Mutating a nanobody against a bacterial aldolase

Our target was a putative 4-hydroxy-4-methyl-2-oxoglutarate aldolase from bacteria.

Target sequence: MSYDPAYLDRIAEHLYSSVLADILDDHGYRQQVLDHEVRPLYNGAKVAGRAATMLAVEVSKLPDNPYEQLMELLDGIVPGEVVVGAVQSRANAAIWGELLSTHTRAKGGRGVVLDGLSRDSWGIAEMKFPVFARGLSPADSKGRLEVIAIRGTIPVAGVSVSNGDLLLADEDGVVVVPRDVEDEVIRLAFEKVSGEDVMRDILRKGANLRAVFKEHGIL

Starting nanobody, numbered sequentially along the chain: EVQLVESGGGLVQAGGSLRLSCAASGFTISSYLTTWYRQAPGKEREWVAAIFSDGYTNYADSVKGRFTISRDNSKNTVYLQMNSLKPEDTAVYYCNVKVRRLGRLIGSYWGQGTQVTVSS

The predicted pose of the binder on its target:
Amino acid sequence: MSYDPAYLDRIAEHLYSSVLADILDDHGYRQQVLDHEVRPLYNGAKVAGRAATMLAVEVSKLPDNPYEQLMELLDGIVPGEVVVGAVQSRANAAIWGELLSTHTRAKGGRGVVLDGLSRDSWGIAEMKFPVFARGLSPADSKGRLEVIAIRGTIPVAGVSVSNGDLLLADEDGVVVVPRDVEDEVIRLAFEKVSGEDVMRDILRKGANLRAVFKEHGIL
Amino acid sequence: EVQLVESGGGLVQAGGSLRLSCAASGFTISSYLTTWYRQAPGKEREWVAAIFSDGYTNYADSVKGRFTISRDNSKNTVYLQMNSLKPEDTAVYYCNVKVRRLGRLIGSYWGQGTQVTVSS
């Protein structure tokens, strides 16, 4: 399991969510794509990294020591990590914003993926820090949401995500790669993207789809 | 000005070896994905081997174990060492460099090609 920036940069630079999803499907992992409503906060946001997981729930009043788990997670961010949050509530409140993005980037965090809401989309877009969320709300989490567990395995937008799992998030969505198949999936993804120019060139010339599928077995 | 120049092609007997070179000028070749392609007369262009910016390599099944892609950063050059050559390897070999940013292809550059002919 590599947190090496060079490995993660190669993935983000050359791979994309669709190629990873296809290879995971071929390996029987057909539930590795987060719900399509999890979207980048600005055009062109893309990130690969290691999940640093957190789980939040709705609260009806301010706890005695608020933000305790959130602060512990974020102070403990290491280079290569992407914060992955699941908010187990439909409350109209943001769990994330620009100041947490500033802190996380300073710690070497690479981005954020939320099954939940964010705010400060303008500031996040200006700093070009990758954040993916279900939507936006200006309302703060104080007294509404609380992070109650960190660095475990959590359900995130229909996918089971364990701390340390590799993920890739781009304009099409978020794909999570299970640890036990990561090396093979990534190797095959690089093979596939290296050869894609041949198929693209064939199709650009107006080839018959039926003939292409018969010869190559793919589209 | 960006240029790629392939060299090292020629006529060789089956079982022989050749080393192709792709020399880059106007940019740093090690910053990008470099791919060798080949095209035999009357056939579609076929990818052969690739080397990524971090040195990761992969190969088409038809050349695995016989061809090796490598890079010399001091010479700004990518190589294709072709061993155990077969008549089926006869083709024009092209070097391509792709400039991608976060998965988006923003530039693609080709050399003029070098002919490889393998006689039986």

All the structures and binding effects described here were predicted by computer, and none was measured in a laboratory.

We began with Y56D+G103Y+R104I, which was predicted to engage the target less well than its parent, the starting nanobody. In the parent, Y56 in CDR2 lay against the target's R10 and F190. In CDR3, G103 made a backbone-to-backbone hydrogen bond with target E13, and R104 formed a salt bridge with target E171. The variant could not be placed reliably, so we could not tell which mutation mattered, and the parent stayed.

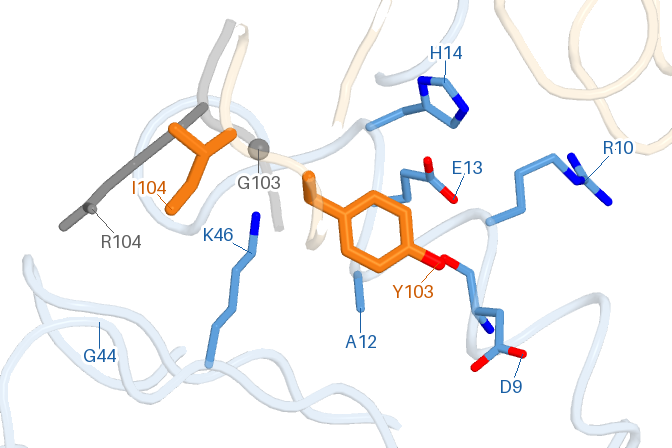
G103Y+R104I is laid onto the parent's pose near target E13, H14 and K46, with old side chains gray, new ones orange and target residues blue. In every panel, a dashed line is a polar contact in that particular model; the text goes by what most predictions agree on, which may be fewer bonds.

When the binder carried R100Y+L102G, both in CDR3, its predicted affinity fell. R100 had sat near the like-charged R200 of the target, while L102 had touched target K46 and hydrogen-bonded to it through the backbone. Glycine may have loosened the loop, but without a trustworthy pose that remained a guess.

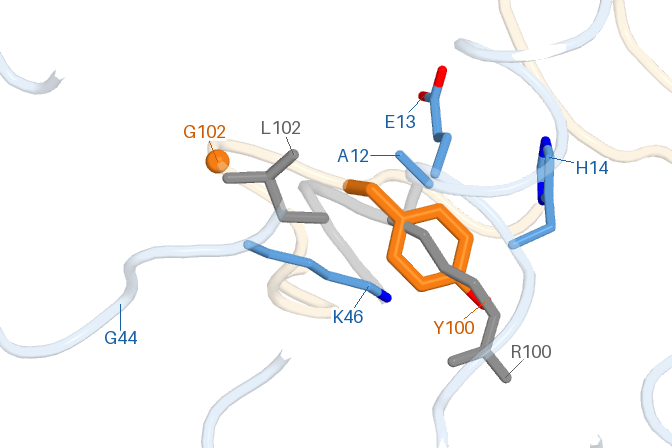
R100Y+L102G is overlaid on the parent's pose beside target E13, H14 and K46.

Introducing L33K+R100Y+L105I raised predicted binding greatly. In CDR1, L33 had only grazed target H14, whereas K33 rested against it and hydrogen-bonded to target S194. Y100 removed the positive charge near target R200, settled against target E13 and H14, and hydrogen-bonded to that histidine. CDR3 position 105 made no steady contact before or after. The gain plausibly came from long, polar-tipped side chains gathering around target H14, though no mutation was tested alone. This variant became the parent.

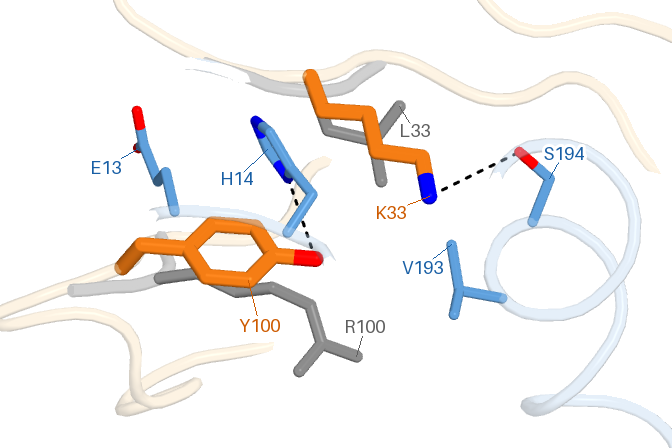
L33K+R100Y is shown with target E13, H14, V193 and S194.

With N58I+I106V in place, the target was engaged better than by the parent, according to the prediction. In CDR2, N58 had hydrogen-bonded to the target's S194 and F190 backbone, and I58 instead leaned on target F190 and E191. CDR3 position 106 had no lasting contact either way. Framework Y37 lost its contacts with target S194 and D197, so the added nonpolar packing may have outweighed the lost hydrogen bonds. Both mutations were carried forward.

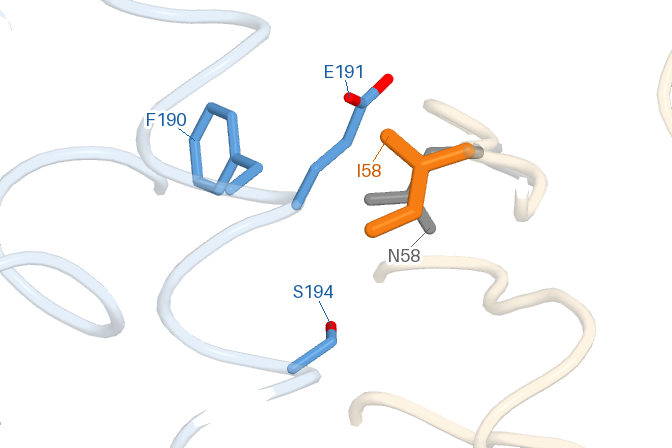
N58I is shown beside target F190, E191 and S194.

When the binder carried D54W+Y56F+G103K, its computed affinity fell sharply. Tryptophan could not keep the salt bridge from D54, in CDR2, to target R10. Y56 lost its hydroxyl, and a long lysine replaced the glycine bonded to target E13. No dependable pose emerged to separate these effects.

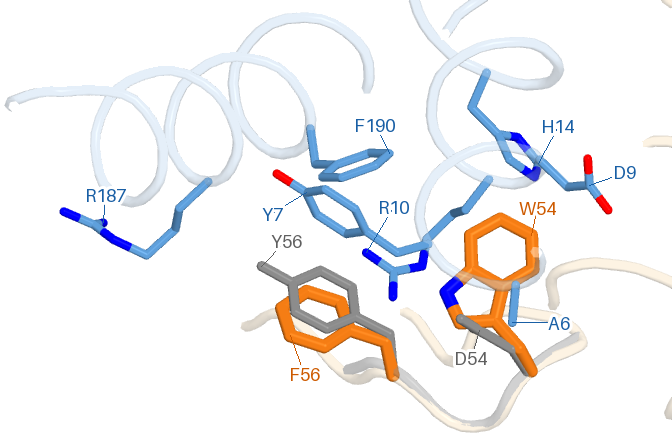
D54W+Y56F is laid onto the parent's pose near target A6, R10 and F190.

Introducing D54G+L102Q lowered predicted binding a great deal. In this parent, L102 only brushed target A12, G44 and K46, while D54 held its salt bridge to target R10. Losing that charge pair seemed the likelier cause, although the variant's placement was too uncertain to confirm it.

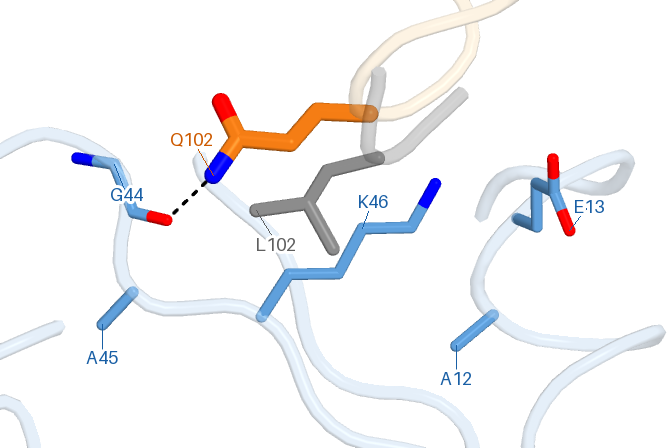
L102Q is shown near target A12, G44 and K46.

With Y56M+Y100I+G103F in place, modelled engagement was far weaker than the parent's. M56 kept the tyrosine's contacts with target R10 and F190, but I100 reached only target E13, letting go of H14. F103 spread over target A12, E13 and K46 without the glycine's backbone hydrogen bond. Apparently neither that new surface nor a regained bond from binder Y37 to target D197 made up for the losses.

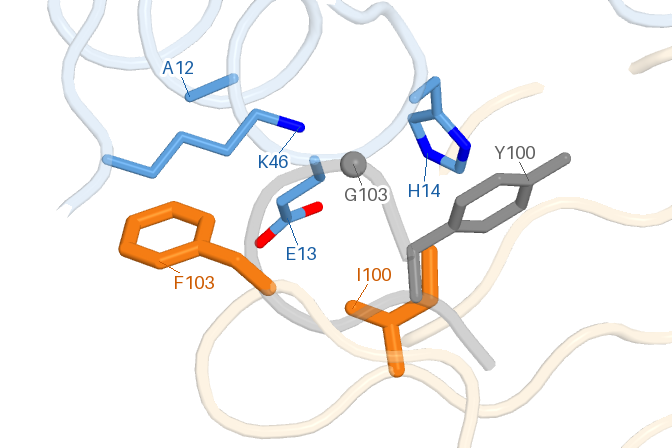
Y100I+G103F is shown with target A12, E13, H14 and K46, the parent laid onto the variant's pose.

When the binder carried K33S+G103S, its expected affinity dropped steeply. K33 had lain against target H14, which serine was probably too short to reach. At binder position 103, even a small side chain might have disturbed the backbone shape that met target E13. Both ideas were inferences, since the variant had no reliable pose.

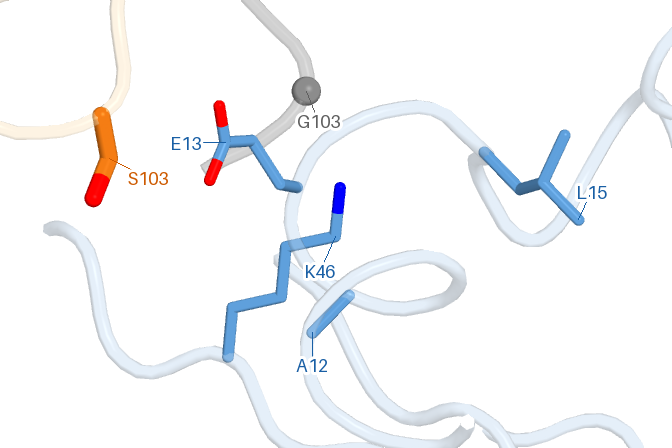
G103S is overlaid on the parent's pose near target A12, E13 and K46.

Introducing K33L+I58N+Y100M greatly lowered computed binding. Binder positions 33 and 58 returned to their starting residues, and methionine replaced the ring that had met target E13 and H14. The resulting complex was uncertain, but the mutations plausibly weakened the hold around target H14 and F190 together. The parent remained unchanged.

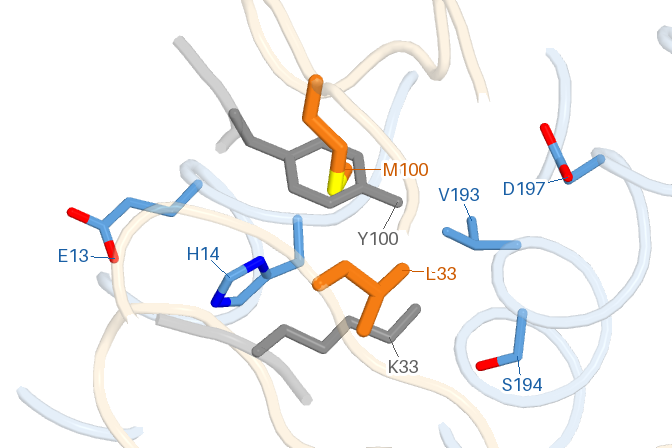
K33L+Y100M is shown with target E13, H14, S194 and D197.

With K98M+V99R+L102S in CDR3, the binder was predicted to engage the target better than the parent did. K98 had touched target D197, and M98 extended that contact to D201. S102 made a backbone hydrogen bond to target K46, while position 99 still had no steady partner. Elsewhere, binder Y37 regained its bond to the target's S194 backbone, and binder W47 and D54 met target G195 and A6, respectively, although binder E44 left target I202. This suggested a small resettling of the whole nanobody. The variant became the new parent.

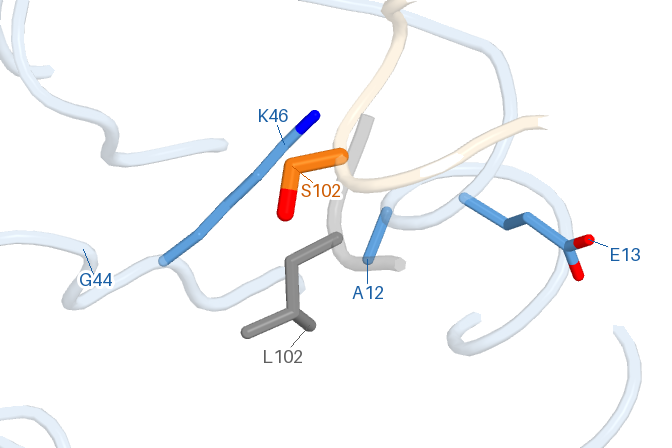
L102S is shown beside target A12, E13, G44 and K46.

When the binder carried Y56F+I58Y+Y59W, all in CDR2, its predicted affinity fell a long way. Y56 and I58 had both rested on target F190, while Y59 scarcely reached target E191. Larger rings may have crowded this patch, or the Y56 hydroxyl may have mattered, but there was no credible pose to decide between them.

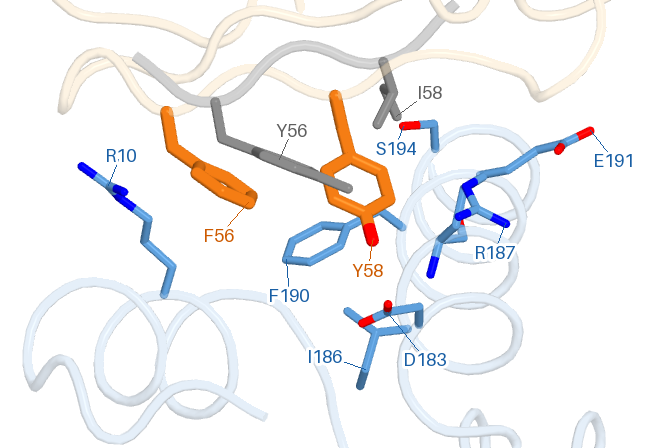
Y56F+I58Y is shown with target R10, R187, F190 and E191.

Introducing I58M+R99V+S102G lowered modelled binding severely. M58 stayed on target F190 but traded E191 for R187. G102 lost the backbone bond to target K46, and position 99 again made no steady contact. Binder K33 also lost its hydrogen bond to target S194, and the recently gained contacts with target G195 and A6 disappeared. The disturbance thus seemed to spread well beyond the mutated sites.

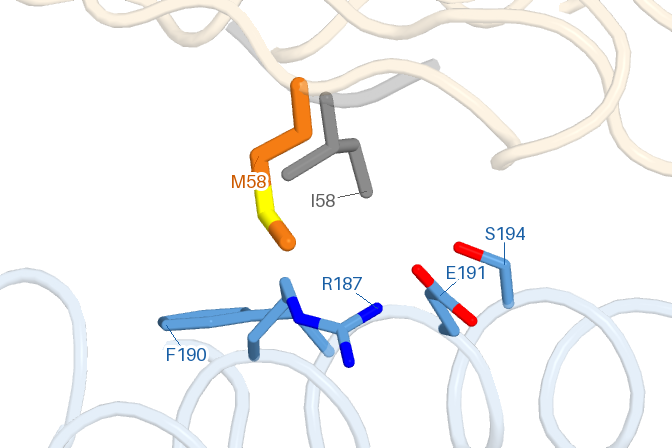
I58M is shown near target R187, F190, E191 and S194.

With F52L+M98V+S108Y in place, predicted engagement was much poorer than the parent's. The F52 ring in CDR2 had nestled among target R10, H14 and F190. In CDR3, M98 had spanned target D197 and D201, and S108 had hydrogen-bonded to target D201, R204 and K205. Smaller residues at 52 and 98 could have left gaps, and tyrosine could have been too bulky at 108, but the variant's position remained unresolved.

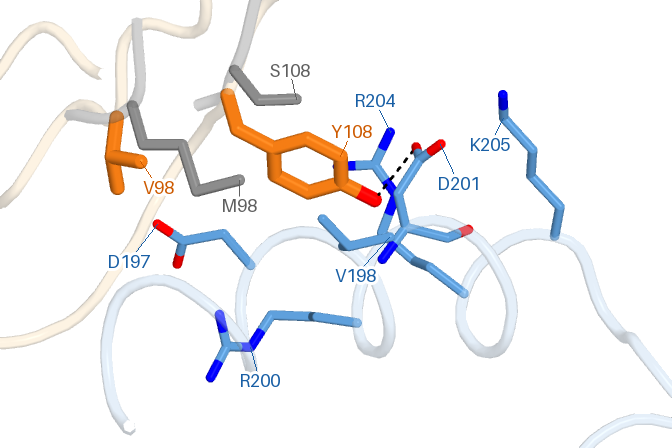
M98V+S108Y is shown with target D197, D201, R204 and K205.

When the binder carried Y59L+M98K, its computed affinity fell. Position 59 only skimmed target E191 with either residue. K98 formed a salt bridge with target D197 but gave up D201. Meanwhile, binder Y100 lost a hydrogen bond it had been making to target D197, and binder Y37 and W47 lost their respective contacts with the target's S194 backbone and G195. An attractive charge pair, it appeared, could cost more than it returned.

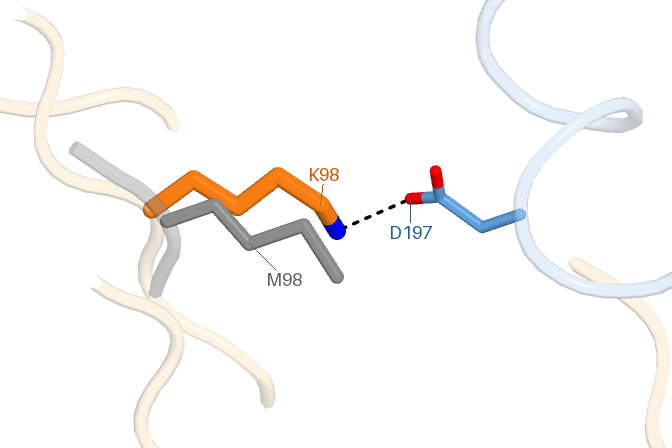
M98K is shown beside target D197, with the parent laid onto the variant's pose.

Introducing Y100F+I105L lowered predicted binding. F100 still lay against target E13, H14 and D197, but had no hydroxyl for the bond to D197. I105 had by now settled against target D197, R200 and R204, and L105 exchanged D197 for D201. Binder M98 lost target D201, and binder S108 lost its bond to target R204. New framework contacts with target E215 and I218 evidently did not compensate.

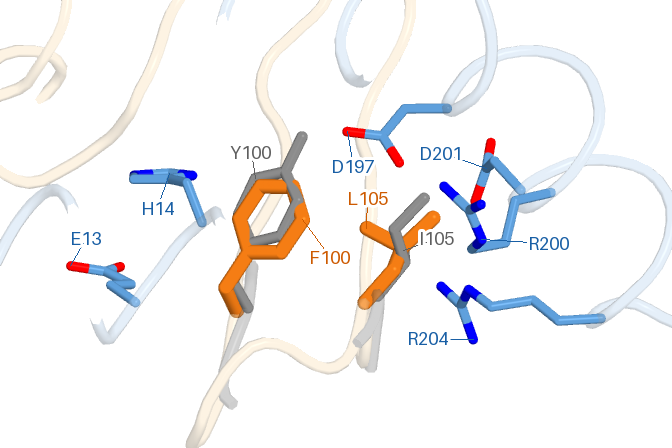
Y100F+I105L is shown with target H14, D197, R200, D201 and R204.

With Y56F+G103V+S108A in place, the binder was expected to engage the target far less well than the parent. Alanine removed the hydroxyl facing target D201, R204 and K205, valine probably restricted the backbone beside target E13, and the ring next to target R10 lost its polar tip. The new contacts could not be established, so the cause stayed open.

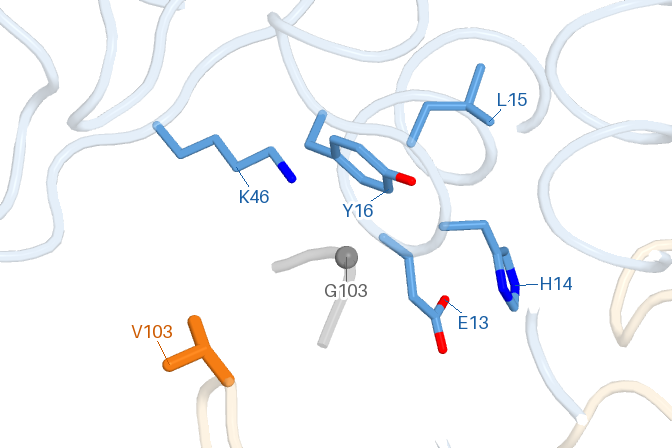
G103V is laid onto the parent's pose near target E13, H14 and K46.

When the binder carried M98K+S108D, its modelled affinity declined. K98 touched target D197 but not D201, and D108 found no steady partner, perhaps because target D201 repelled it despite the nearby R204 and K205. Binder D54 slipped off target A6. Binder Y37 and W47 lost the same contacts as in the earlier M98K variant, which hinted that methionine helped seat the framework.

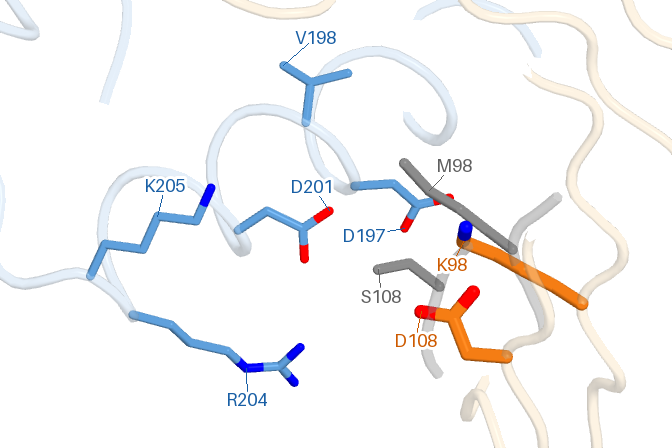
M98K+S108D is shown near target D197, D201, R204 and K205.

Introducing Y56M+S102L+S108T lowered predicted binding markedly. It removed the ring lying on target R10 and F190, changed the residue bonded to target K46, and added a methyl group beside the hydroxyl facing target D201. With no reliable placement, the contacts could not explain the size of the drop, and the parent was kept.

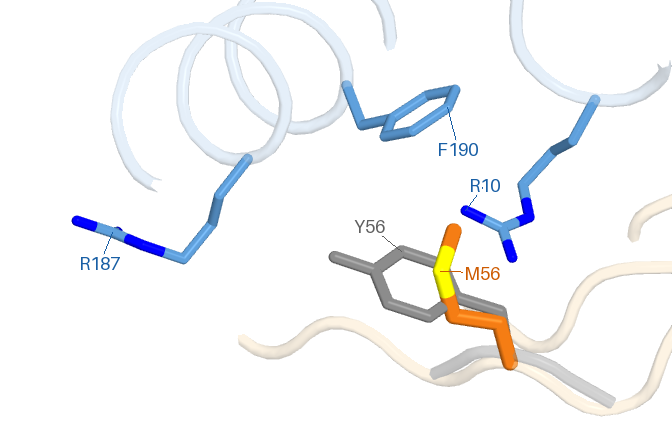
Y56M is overlaid on the parent's pose beside target R10, R187 and F190.

The best design overall therefore carried L33K+N58I+K98M+V99R+R100Y+L102S+L105I+I106V. It was predicted to bind far better than the starting nanobody, and its interface was modelled with confidence.

Final sequence: EVQLVESGGGLVQAGGSLRLSCAASGFTISSYKTTWYRQAPGKEREWVAAIFSDGYTIYADSVKGRFTISRDNSKNTVYLQMNSLKPEDTAVYYCNVMRYRSGRIVGSYWGQGTQVTVSS

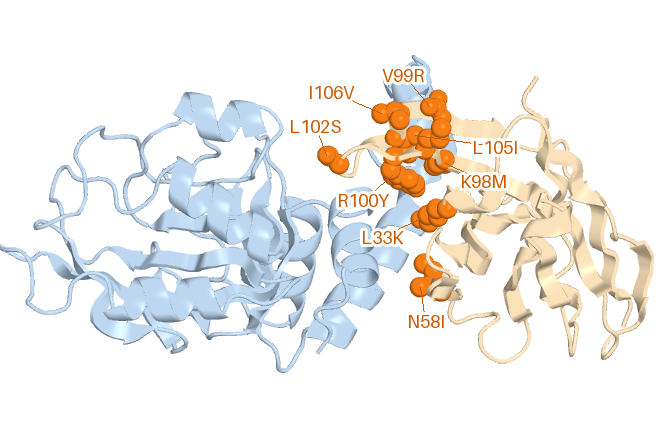
The whole final complex is shown with the target pale blue, the binder pale orange and the side chains that differ from the start as orange spheres.

So what did this target want from a binder? Around its R10, H14, F190 and E191, the predictions favored aromatic rings at binder positions 52 and 56, isoleucine at 58, and an aspartate at 54 to pair with target R10. They favored a long, polar-tipped K33 between target H14 and S194, and Y100 with its ring on target E13 and H14 and a hydrogen bond to D197. The framework took part too, with Y37, W47 and W110 along the target helix from E191 to D201, and K64 paired with target E191.

Elsewhere in CDR3, the predictions favored an uncharged methionine at 98, a nonpolar isoleucine at 105, and a small hydrogen-bonding serine at 108, all facing the target's D197 to K205 stretch. Binder S102 and G103 offered their backbones to target K46 and E13, respectively.

The changes to avoid, by these predictions, were adding a side chain at binder position 103, removing the acid at 54, replacing Y56, Y100 or S108, and returning lysine to 98. Because every variant combined mutations, those preferences rested on recurring patterns and modelled contacts, and no single residue's contribution was isolated.